Side-chain substitutions in an antibody Fv modelled against RelE

The target is the bacterial addiction module toxin RelE: MQVVYSQTSAKQLKKLPKNTQVKTLQIINKLKQNPLSGKPLQGGFKHLRSLRIWPYRIVYLFNSNNQTIFINVIQHRKDVYK

The starting Fv, with its heavy chain (HC) and light chain (LC) each numbered sequentially, is: VH: QVQLLESGAVLARPGTSVKISCKASGFTYTYNSSHWVKQRPGQGLEWIGGNDTDDGDVMYDPKFQGRVTITADTSTSTVFMELSSLRSEDTAVYYCARSVLPLHFYWGQGTLVTVSS VL: DIQMTQSPSSLSASVGDRVTITCKASQDILNGVSWYQQKPEKAPKSLIYYYSYLLDGVPSRFSGSGSGTDYTLTISSLQPEDFATYYCLQLYSTPYTFGGGTKVEIK

Co-folded model of the target and the binder:
């Protein structure tokens, strides 16, 4: 199982607080074992999934053909922020 | 529904500057970046540069170095591109684009810039 | 910088033909390619993201495939409305770069 970061998600990961970086990497490692554990996204992004790491979420895509988890963004939810 | 509306066509003289605006509507907040793409008559698409709308980080293609400035006004959901020292080869359609979840672009209608000597 | 070499630059085909358009990247882009259709005097329209995933509303006759440096857009049965120019775009690393385009002419 391979993990690939978008340029955006790599930048976002480095900007997270260190404790959150560690938690994020731990959750991504667990995702390798259960790549379908995230909830499917709605609204035209049906192939993407998300996992929450409060107050952030990881948006990712699992490609079973090449056994790759593509980390798209690691973002702070605007609704959660307020 | 995402909509990008660019400012109107421009006729400019060589050596002057042009500033194009692009207003977005219909975005639910999610990470996105804005981009500018050039297309000369009868030719292909060329990425000029873009910015991250969250932190204002800006990247340019080296071919446009020193002549292009990309800025944003988050309060109006508007991004701008200014191109200086205009030449005849800058005659082109300039598209603004927004990426959502850095996967693909939503496109504006294009702004024709004509540089005539 | 990553070069995207798109081929052919133009082609003529009949309605019902299978059309294949290729893009070759100068380095591995890890499936970070998208495909666009542009009709004359119109803005480009997104067809495919992350090398193979169709956007909603794109007809199923369009498909994308590839890996590493080699990527393909296929139209399984060409229709009259598919007359257009097609572009690949790598979104792996800045500066982002387009292929040179493929003009599809329908007889």
């Amino acid at each position: 199982m391979q993990v690939v970061y978008s340029q955006t998600s790599a930048k976002q990961l480095k900007k997270l607080p260190k404790n959150t970086q560690v938690k994020t990497l731990q959750i991504i490692n667990k995702l390798k074992q259960n790549p379908l554990s995230g909830k499917p996204l709605q609204g035209g992004f049906k192939h993407l999934r998300s996992l929450r790491i409060w107050p952030y979420r990881i948006v990712y895509l699992f490609n079973s053909n090449n056994q790759t988890i593509f980390i798209n963004v690691i973002q702070h939810r605007k609704d959660v922020y307020k | 529904q995402v909509q990008l509306l660019e400012s109107g066509a421009v006729l400019a003289r060589p050596g002057t500057s042009v500033k194009i605006s692009c207003k977005a509507s219909g975005f639910t907040y999610t990470y996105n970046s804005s981009h500018w793409v050039k297309q000369r008559p009868g030719q292909g698409l060329e990425w000029i540069g873009g910015n991250d709308t969250d932190d204002g980080d800006v990247m340019y293609d080296p071919k446009f170095q020193g002549r292009v400035t990309i800025t944003a006004d988050t309060s109006t959901s508007t991004v701008f591109m200014e191109l200086s020292s205009l030449r005849s080869e800058d005659t082109a359609v300039y598209y603004c684009a927004r990426s959502v979840l850095p996967l693909h672009f939503y496109w504006g209608q294009g702004t024709l810039v004509t540089v005539s000597s | 910088d990553i070069q995207m070499t798109q081929s052919p630059s133009s082609l003529s085909a009949s309605v019902g033909d299978r059309v294949t358009i290729t893009c070759k990247a100068s380095q591995d882009i890890l499936n970070g390619v998208s495909w666009y259709q542009q009709k004359p005097e119109k803005a480009p329209k997104s067809l495919i993201y992350y090398y193979s995933y169709l956007l909603d509303g794109v007809p199923s006759r369009f498909s994308g495939s590839g890996s590493g440096t080699d990527y393909t857009l296929t139209i399984s049965s060409l229709q009259p409305e598919d007359f257009a120019t097609y572009y690949c775009l790598q979104l792996y690393s800045t500066p982002y770069t387009f292929g040179g385009g493929t003009k599809v002419e329908i007889k």

All structures and binding effects described here come from computation rather than measurement.

The first mutant, HC L101Y+P102H, alters CDR-H3, where the leucine lies against target F45, N72 and V73 and the proline against T8, N72 and V73. Its predicted effect on binding, judged against the starting design, is an improvement. The tyrosine reaches target L41, F45, L48, V59 and V73, and hydrogen bonds to R57 and, through backbone, to N72. The histidine meets S6 and hydrogen bonds to T8. A larger ring with a polar tip probably suits this hydrophobic patch bordered by arginine, although either substitution may contribute. This mutant becomes the reference.

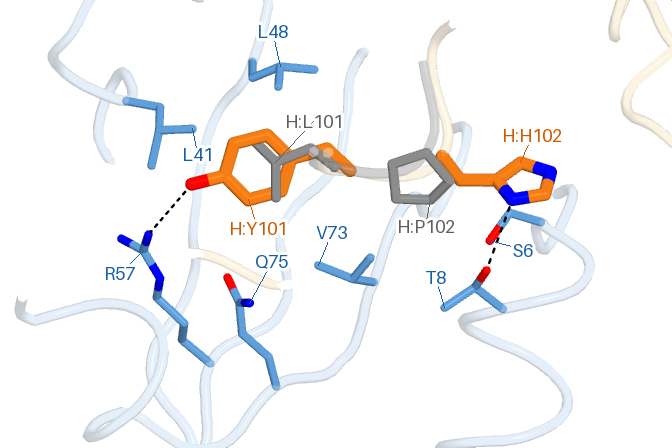
HC L101Y+P102H near target T8, L41, L48, R57 and V73, with old side chains in gray, new ones in orange and target residues in blue. These views use one predicted model apiece and draw its polar contacts as dashes; a bond that most other predictions lack is treated as absent in the text.

HC L103V shortens a CDR-H3 residue that rests on target F45. If it is made, the Fv is expected to bind worse than the reference. Valine still touches F45 and adds L48, but LC Y53 loses its hydrogen bond to target N63. The local contacts do not explain the decline.

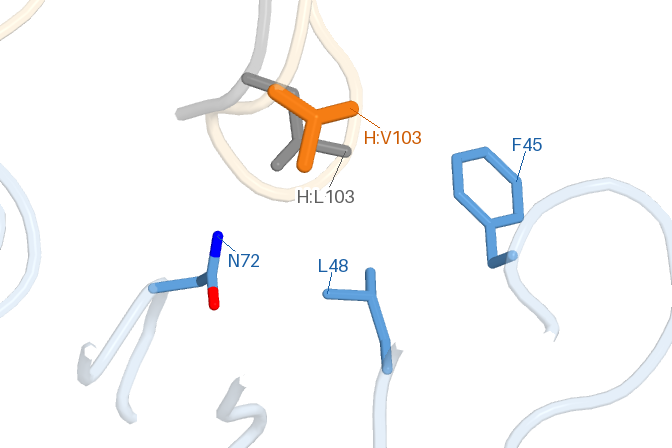
HC L103V with target F45, L48 and N72.

HC Y101E+H102Y replaces the tyrosine in the target's hydrophobic patch and the histidine bonded to target T8. Under these substitutions, the interface is predicted to become much weaker. No reliable binding arrangement emerges. Placing a carboxylate among hydrophobic side chains is a plausible cost, though the bulkier neighbor could also interfere.

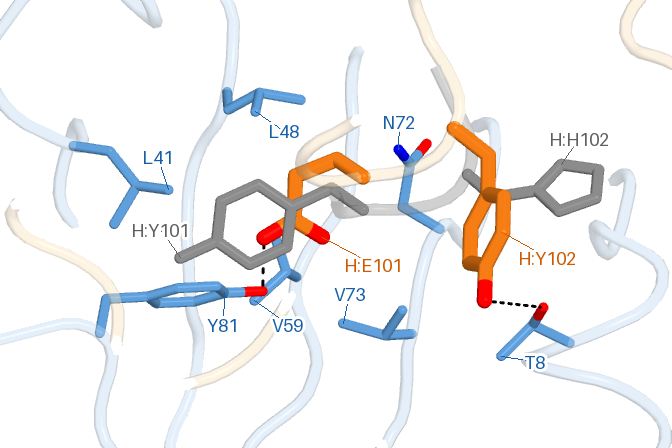
HC Y101E+H102Y with target T8, L41, L48, V59 and V73.

HC Y101R+LC T94P changes the same tyrosine along with a CDR-L3 threonine that grazes target Q7. The computed effect is a large reduction in binding. The complex cannot be modelled with confidence. Arginine might be repelled by target R57, and proline might distort its loop, but these effects cannot be separated.

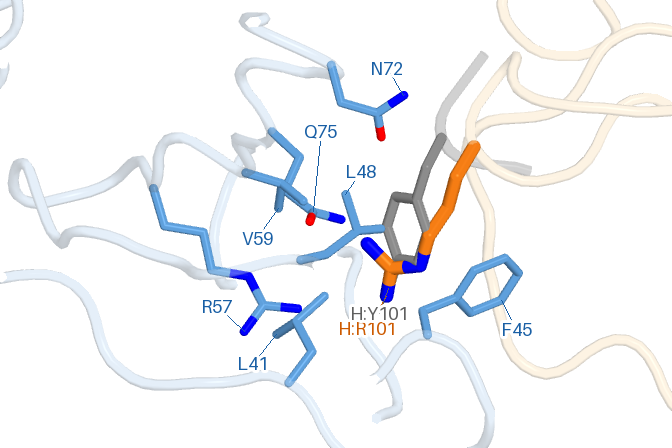
HC Y101R with target L41, F45, L48, R57 and V59.

LC S93L enlarges a CDR-L3 serine in marginal contact with target Q7. With this substitution, the Fv is predicted to bind about equally well, and the reference is retained. Leucine also only brushes Q7, so its extra hydrophobic surface apparently finds nothing to cover.

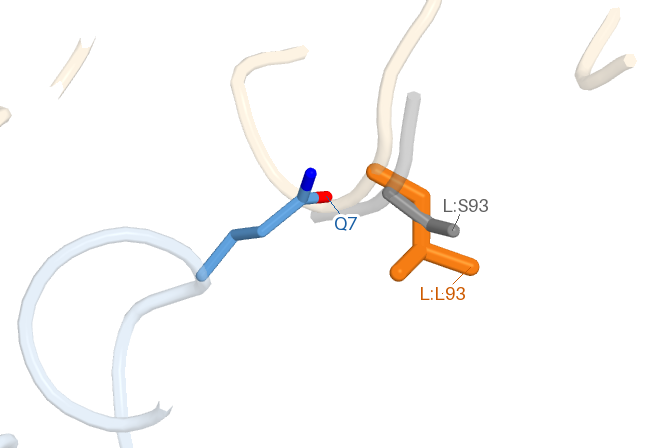
LC S93L beside target Q7.

HC D55S+LC Y50Q replaces a CDR-H2 aspartate paired with target K15 and a CDR-L2 tyrosine lying on target L61 and F70. The modelled interface becomes weaker. Serine makes no lasting contact, while glutamine still reaches L61 and F70. The lost salt bridge, the lost aromatic surface or both may outweigh new hydrogen bonds from HC T30 to target R57 and Q75.

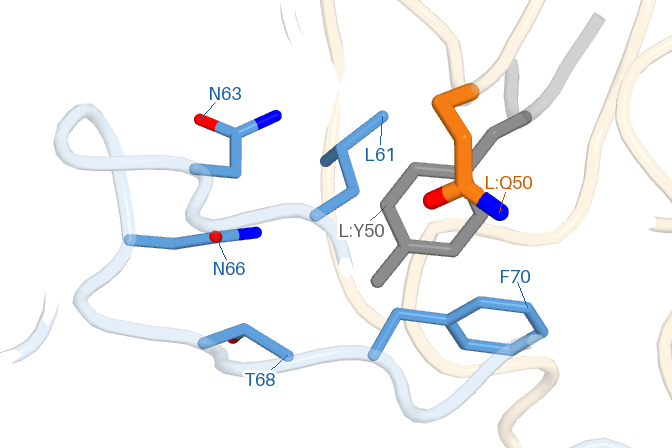
LC Y50Q with target L61, N63 and F70.

LC Y49N+Y53Q exchanges a framework tyrosine at the edge of target H47 and a CDR-L2 tyrosine that covers H47 and L61 and hydrogen bonds to N63. The predicted effect is a large reduction in binding. The model settles on no dependable arrangement. Two smaller amides presumably cannot replace the broad surface of the rings.

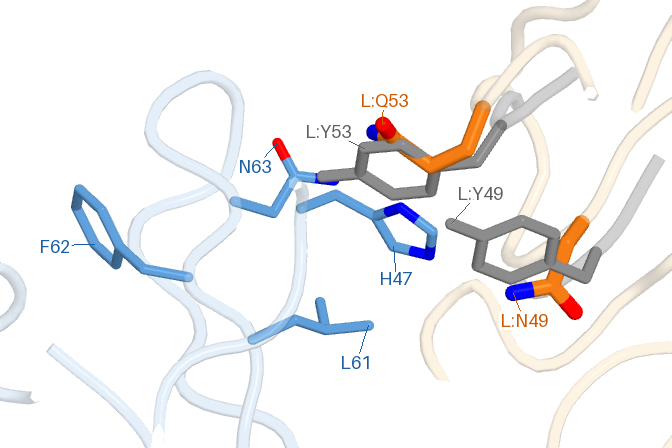
LC Y49N+Y53Q with target H47, L61, F62 and N63.

LC G32V adds a side chain to a CDR-L1 position with no stable target contact. If it is made, the Fv is expected to bind better. Valine packs against target F70, LC N31 and LC Y50 gain hydrogen bonds to target N66, and LC Y51 settles against target N63. The valine probably fills a gap and may steady the surrounding loops. This mutant is the new reference.

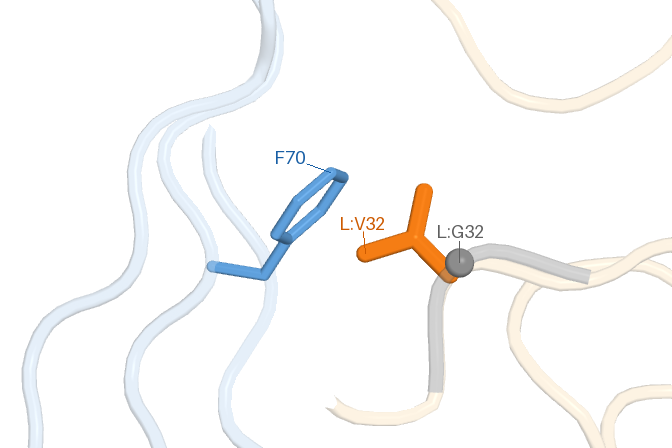
LC G32V beside target F70.

LC Y51W+S52L concerns CDR-L2, where the tyrosine packs and hydrogen bonds with target N63 and the serine just reaches it. Under this pair, the interface is predicted to weaken. Tryptophan touches N63 and N66 without keeping the bond, leucine skims N63 and N65, and LC Y50 loses its bond to target N66. Hydrophobic bulk seems a poor exchange for hydrogen bonds among these asparagines.

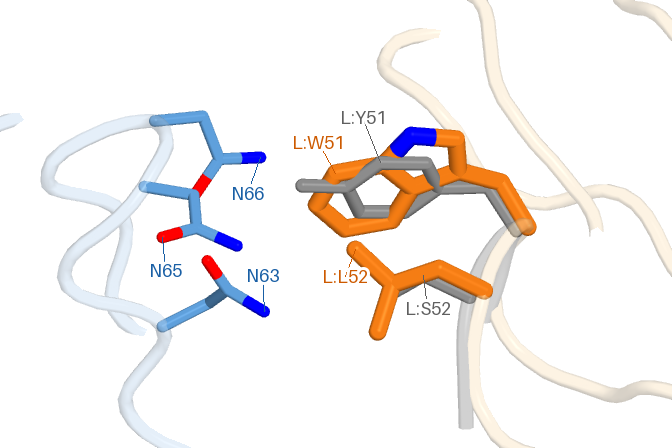
LC Y51W+S52L with target N63, N65 and N66.

LC S93K+T94G changes two CDR-L3 residues that only graze target Q7. The computed effect on binding is an improvement. Lysine remains peripheral, while the glycine backbone hydrogen bonds to Q7 and LC Y96 loses its packing there. Glycine may let the loop adopt a better bonding geometry, although a contribution from lysine cannot be excluded. Both substitutions pass into the reference.

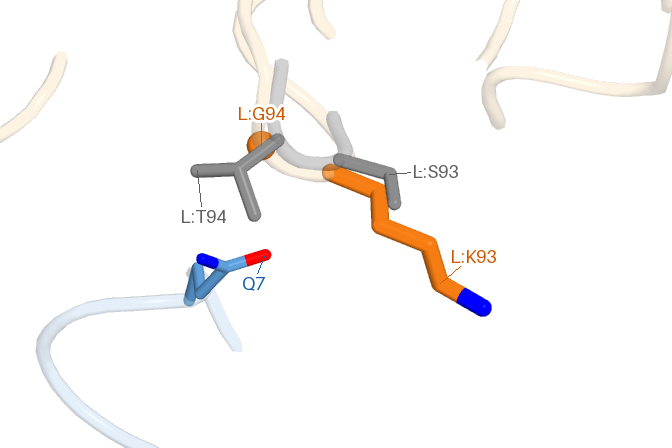
LC S93K+T94G beside target Q7.

LC L30V+Y92L alters a CDR-L1 leucine resting on target V4 and a CDR-L3 tyrosine at the fringe of target Q7. With both changes, the Fv is predicted to bind worse. Valine keeps the V4 contact and the new leucine brushes V4 and Q7, but both light-chain hydrogen bonds to N66 disappear, as does the packing of HC H102 on target T8. The smaller side chains may seat the Fv differently.

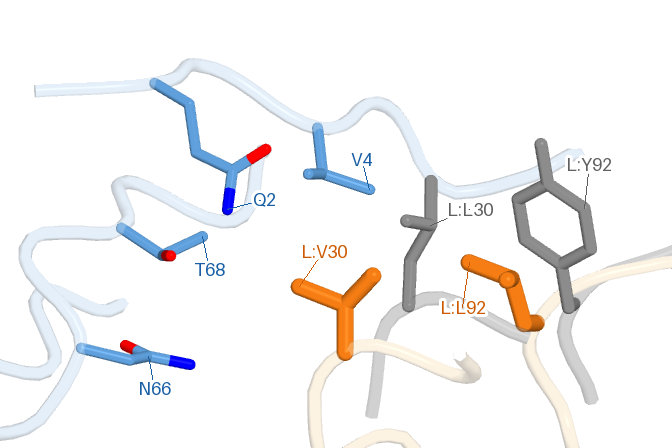
LC L30V+Y92L with target Q2, V4, N66 and T68.

LC L30V+S52N shortens the same leucine on target V4 and replaces the CDR-L2 serine beside target N63. The modelled interface becomes weaker. Asparagine hydrogen bonds to N63, but LC Y51 loses its hold on that residue, and HC H102 again loses packing on target T8. The shared decline suggests that LC position 30 prefers leucine, though LC L30V is never tested alone.

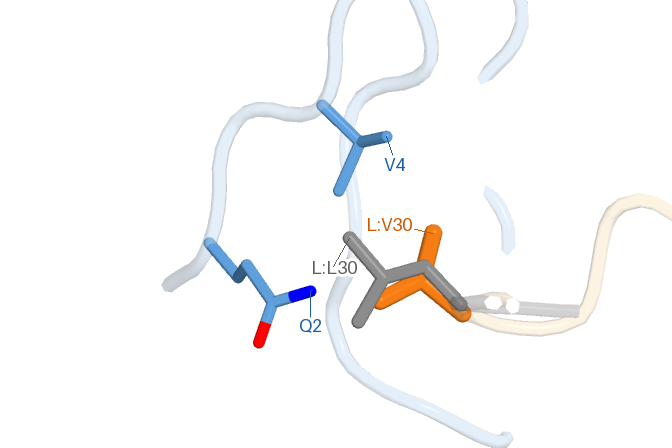
LC L30V with target Q2 and V4.

HC Y31F removes the hydroxyl from a CDR-H1 tyrosine that packs on target T8, V73 and Q75 and hydrogen bonds to Q12. Its predicted effect is roughly neutral, and the reference stays. Phenylalanine holds no steady contact, while HC T30 gains a hydrogen bond to the backbone of target D79. Either that bond compensates, or the tyrosine contributes less than its contacts suggest.

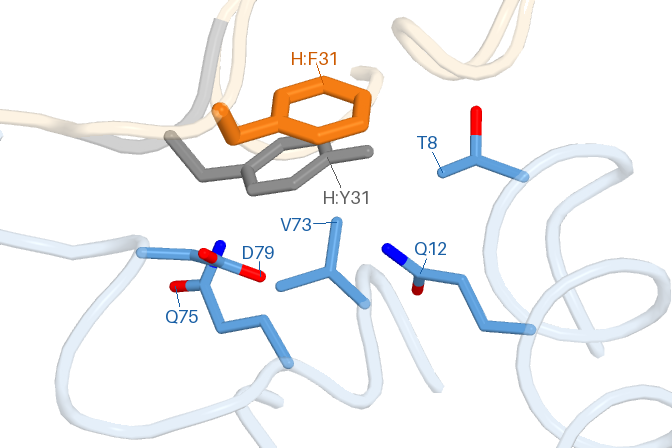
HC Y31F with target T8, Q12, V73, Q75 and D79.

HC H102N+H104E replaces two CDR-H3 histidines, the first lying along target S6, Q7 and T8 and bonded to T8, the second without lasting contact. If both are made, the Fv is expected to bind much worse. Asparagine bonds to S6 and T8 but packs only on S6, and glutamate finds no partner. HC D55 and HC D57 gain salt bridges to target K11, to no net benefit. Lost ring packing or an unfavorably placed charge may be responsible.

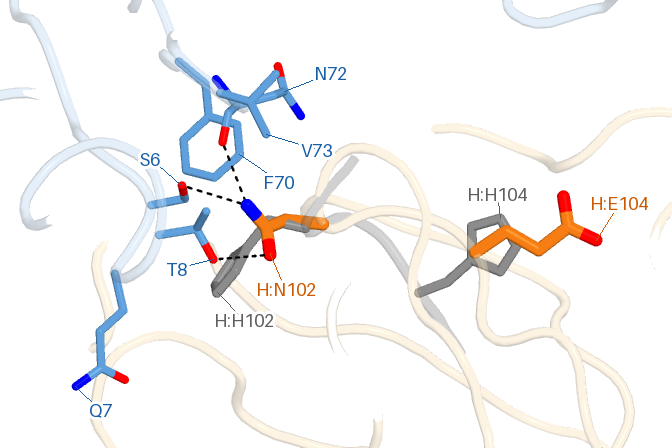
HC H102N+H104E with target S6, Q7, T8 and N72.

HC Y101E+H102N replaces the CDR-H3 rings that cover the hydrophobic patch and target S6 to T8. Under this pair, the interface is predicted to become far weaker. Glutamate retains only the L48 contact and the backbone bond to N72, and asparagine only bonds to S6. No salt bridge forms with target R57. The loss of so much packing probably accounts for the decline.

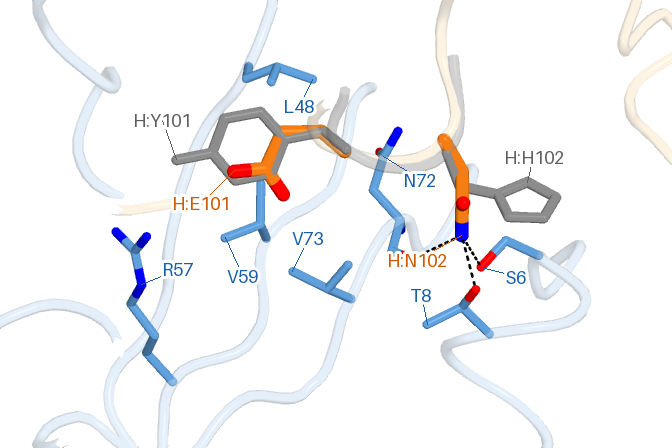
HC Y101E+H102N with target S6, T8, L48, R57 and N72.

LC Y53L replaces the CDR-L2 tyrosine spanning target H47, L61 and N63 and hydrogen bonded to N63. The computed effect is a reduction in binding. Leucine touches only H47, and neighboring LC Y50 and LC Y51 each lose a contact. Hydrophobicity alone appears insufficient here without the tyrosine's shape and hydroxyl.

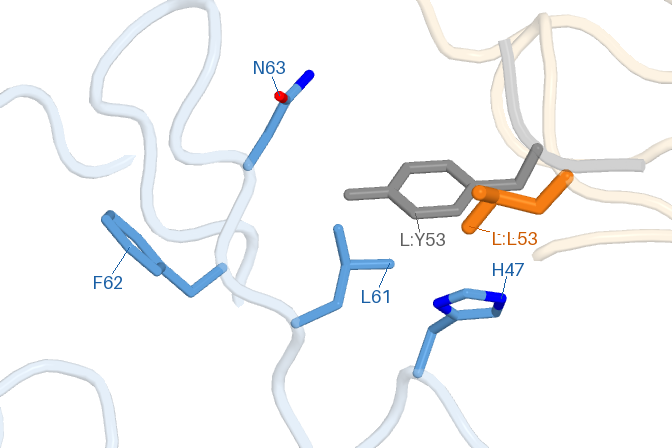
LC Y53L with target H47, L61 and N63.

HC D57M removes a CDR-H2 charge that lies just within reach of target K15. With it, the Fv is predicted to bind worse. Methionine makes no persistent contact, and HC D52 and HC H102 lose packing on target T8. The aspartate may provide longer-range attraction to target K11 and K15.

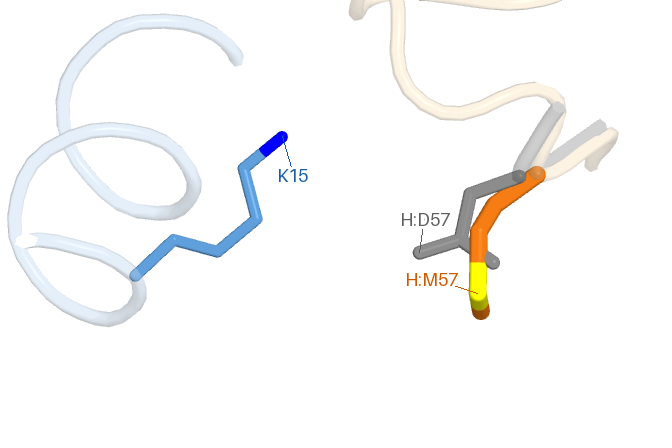
HC D57M near target K15.

LC Y53K+Y96F changes the tyrosine across target H47, L61 and N63 and a CDR-L3 tyrosine that skims Q7. The modelled interface becomes much weaker. Lysine preserves the contacts, including the N63 hydrogen bond, and phenylalanine still skims Q7. Elsewhere, salt bridges to K11 appear while the bond from LC N31 to target N66 is lost. These contacts do not explain so large a decline, though a flexible, charged side chain may substitute poorly for a ring.

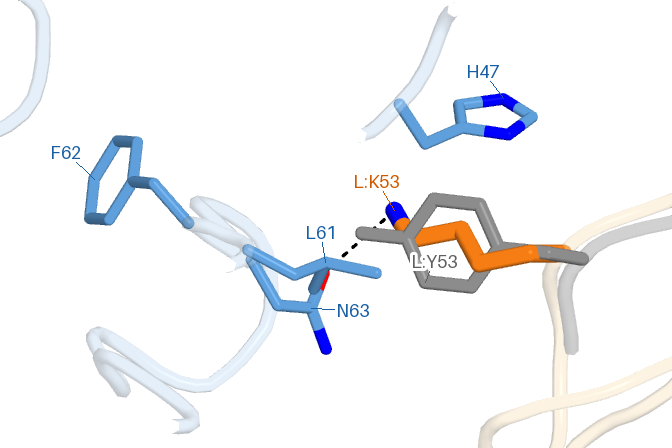
LC Y53K with target H47, L61, F62 and N63.

The best design carries HC L101Y+P102H and LC G32V+S93K+T94G. Its interface is modelled with confidence, and it is predicted to bind far better than the starting Fv.

Its sequence is: VH: QVQLLESGAVLARPGTSVKISCKASGFTYTYNSSHWVKQRPGQGLEWIGGNDTDDGDVMYDPKFQGRVTITADTSTSTVFMELSSLRSEDTAVYYCARSVYHLHFYWGQGTLVTVSS VL: DIQMTQSPSSLSASVGDRVTITCKASQDILNVVSWYQQKPEKAPKSLIYYYSYLLDGVPSRFSGSGSGTDYTLTISSLQPEDFATYYCLQLYKGPYTFGGGTKVEIK

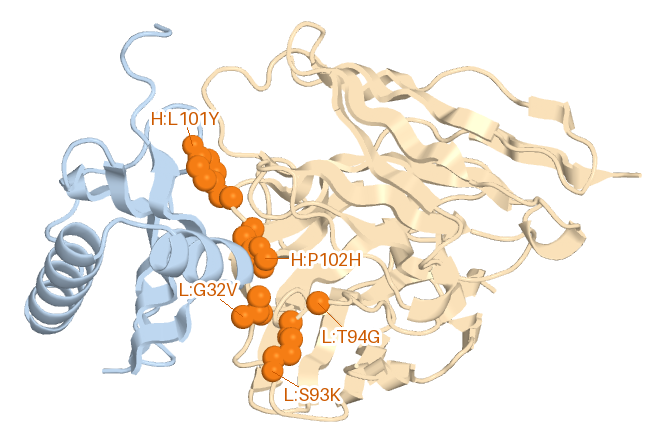
The whole final complex, with the target in pale blue, the Fv in pale orange and side chains that differ from the start as orange spheres.

For this surface of RelE, the predictions favor tyrosine at HC 101, covering target L41, F45, L48, V59 and V73 while bonding to R57, with histidine at HC 102 against target T8 and leucine at HC 103. On the light chain, they favor valine at LC 32 against target F70 and tyrosines at LC 50, 51 and 53, which combine packing around target H47, L61 and F70 with hydrogen bonds to N63 and N66. Leucine at LC 30, lysine and glycine at LC 93 and 94 near target Q7, and CDR-H2 aspartates facing target K11 and K15 are also preferred, although much of this evidence comes from paired substitutions. HC 31 tolerates phenylalanine, and LC 93 leucine. The predictions argue against a charge at HC 101, against replacing the CDR-L2 tyrosines, and against relying on extra salt bridges to target K11 to make up for lost aromatic packing.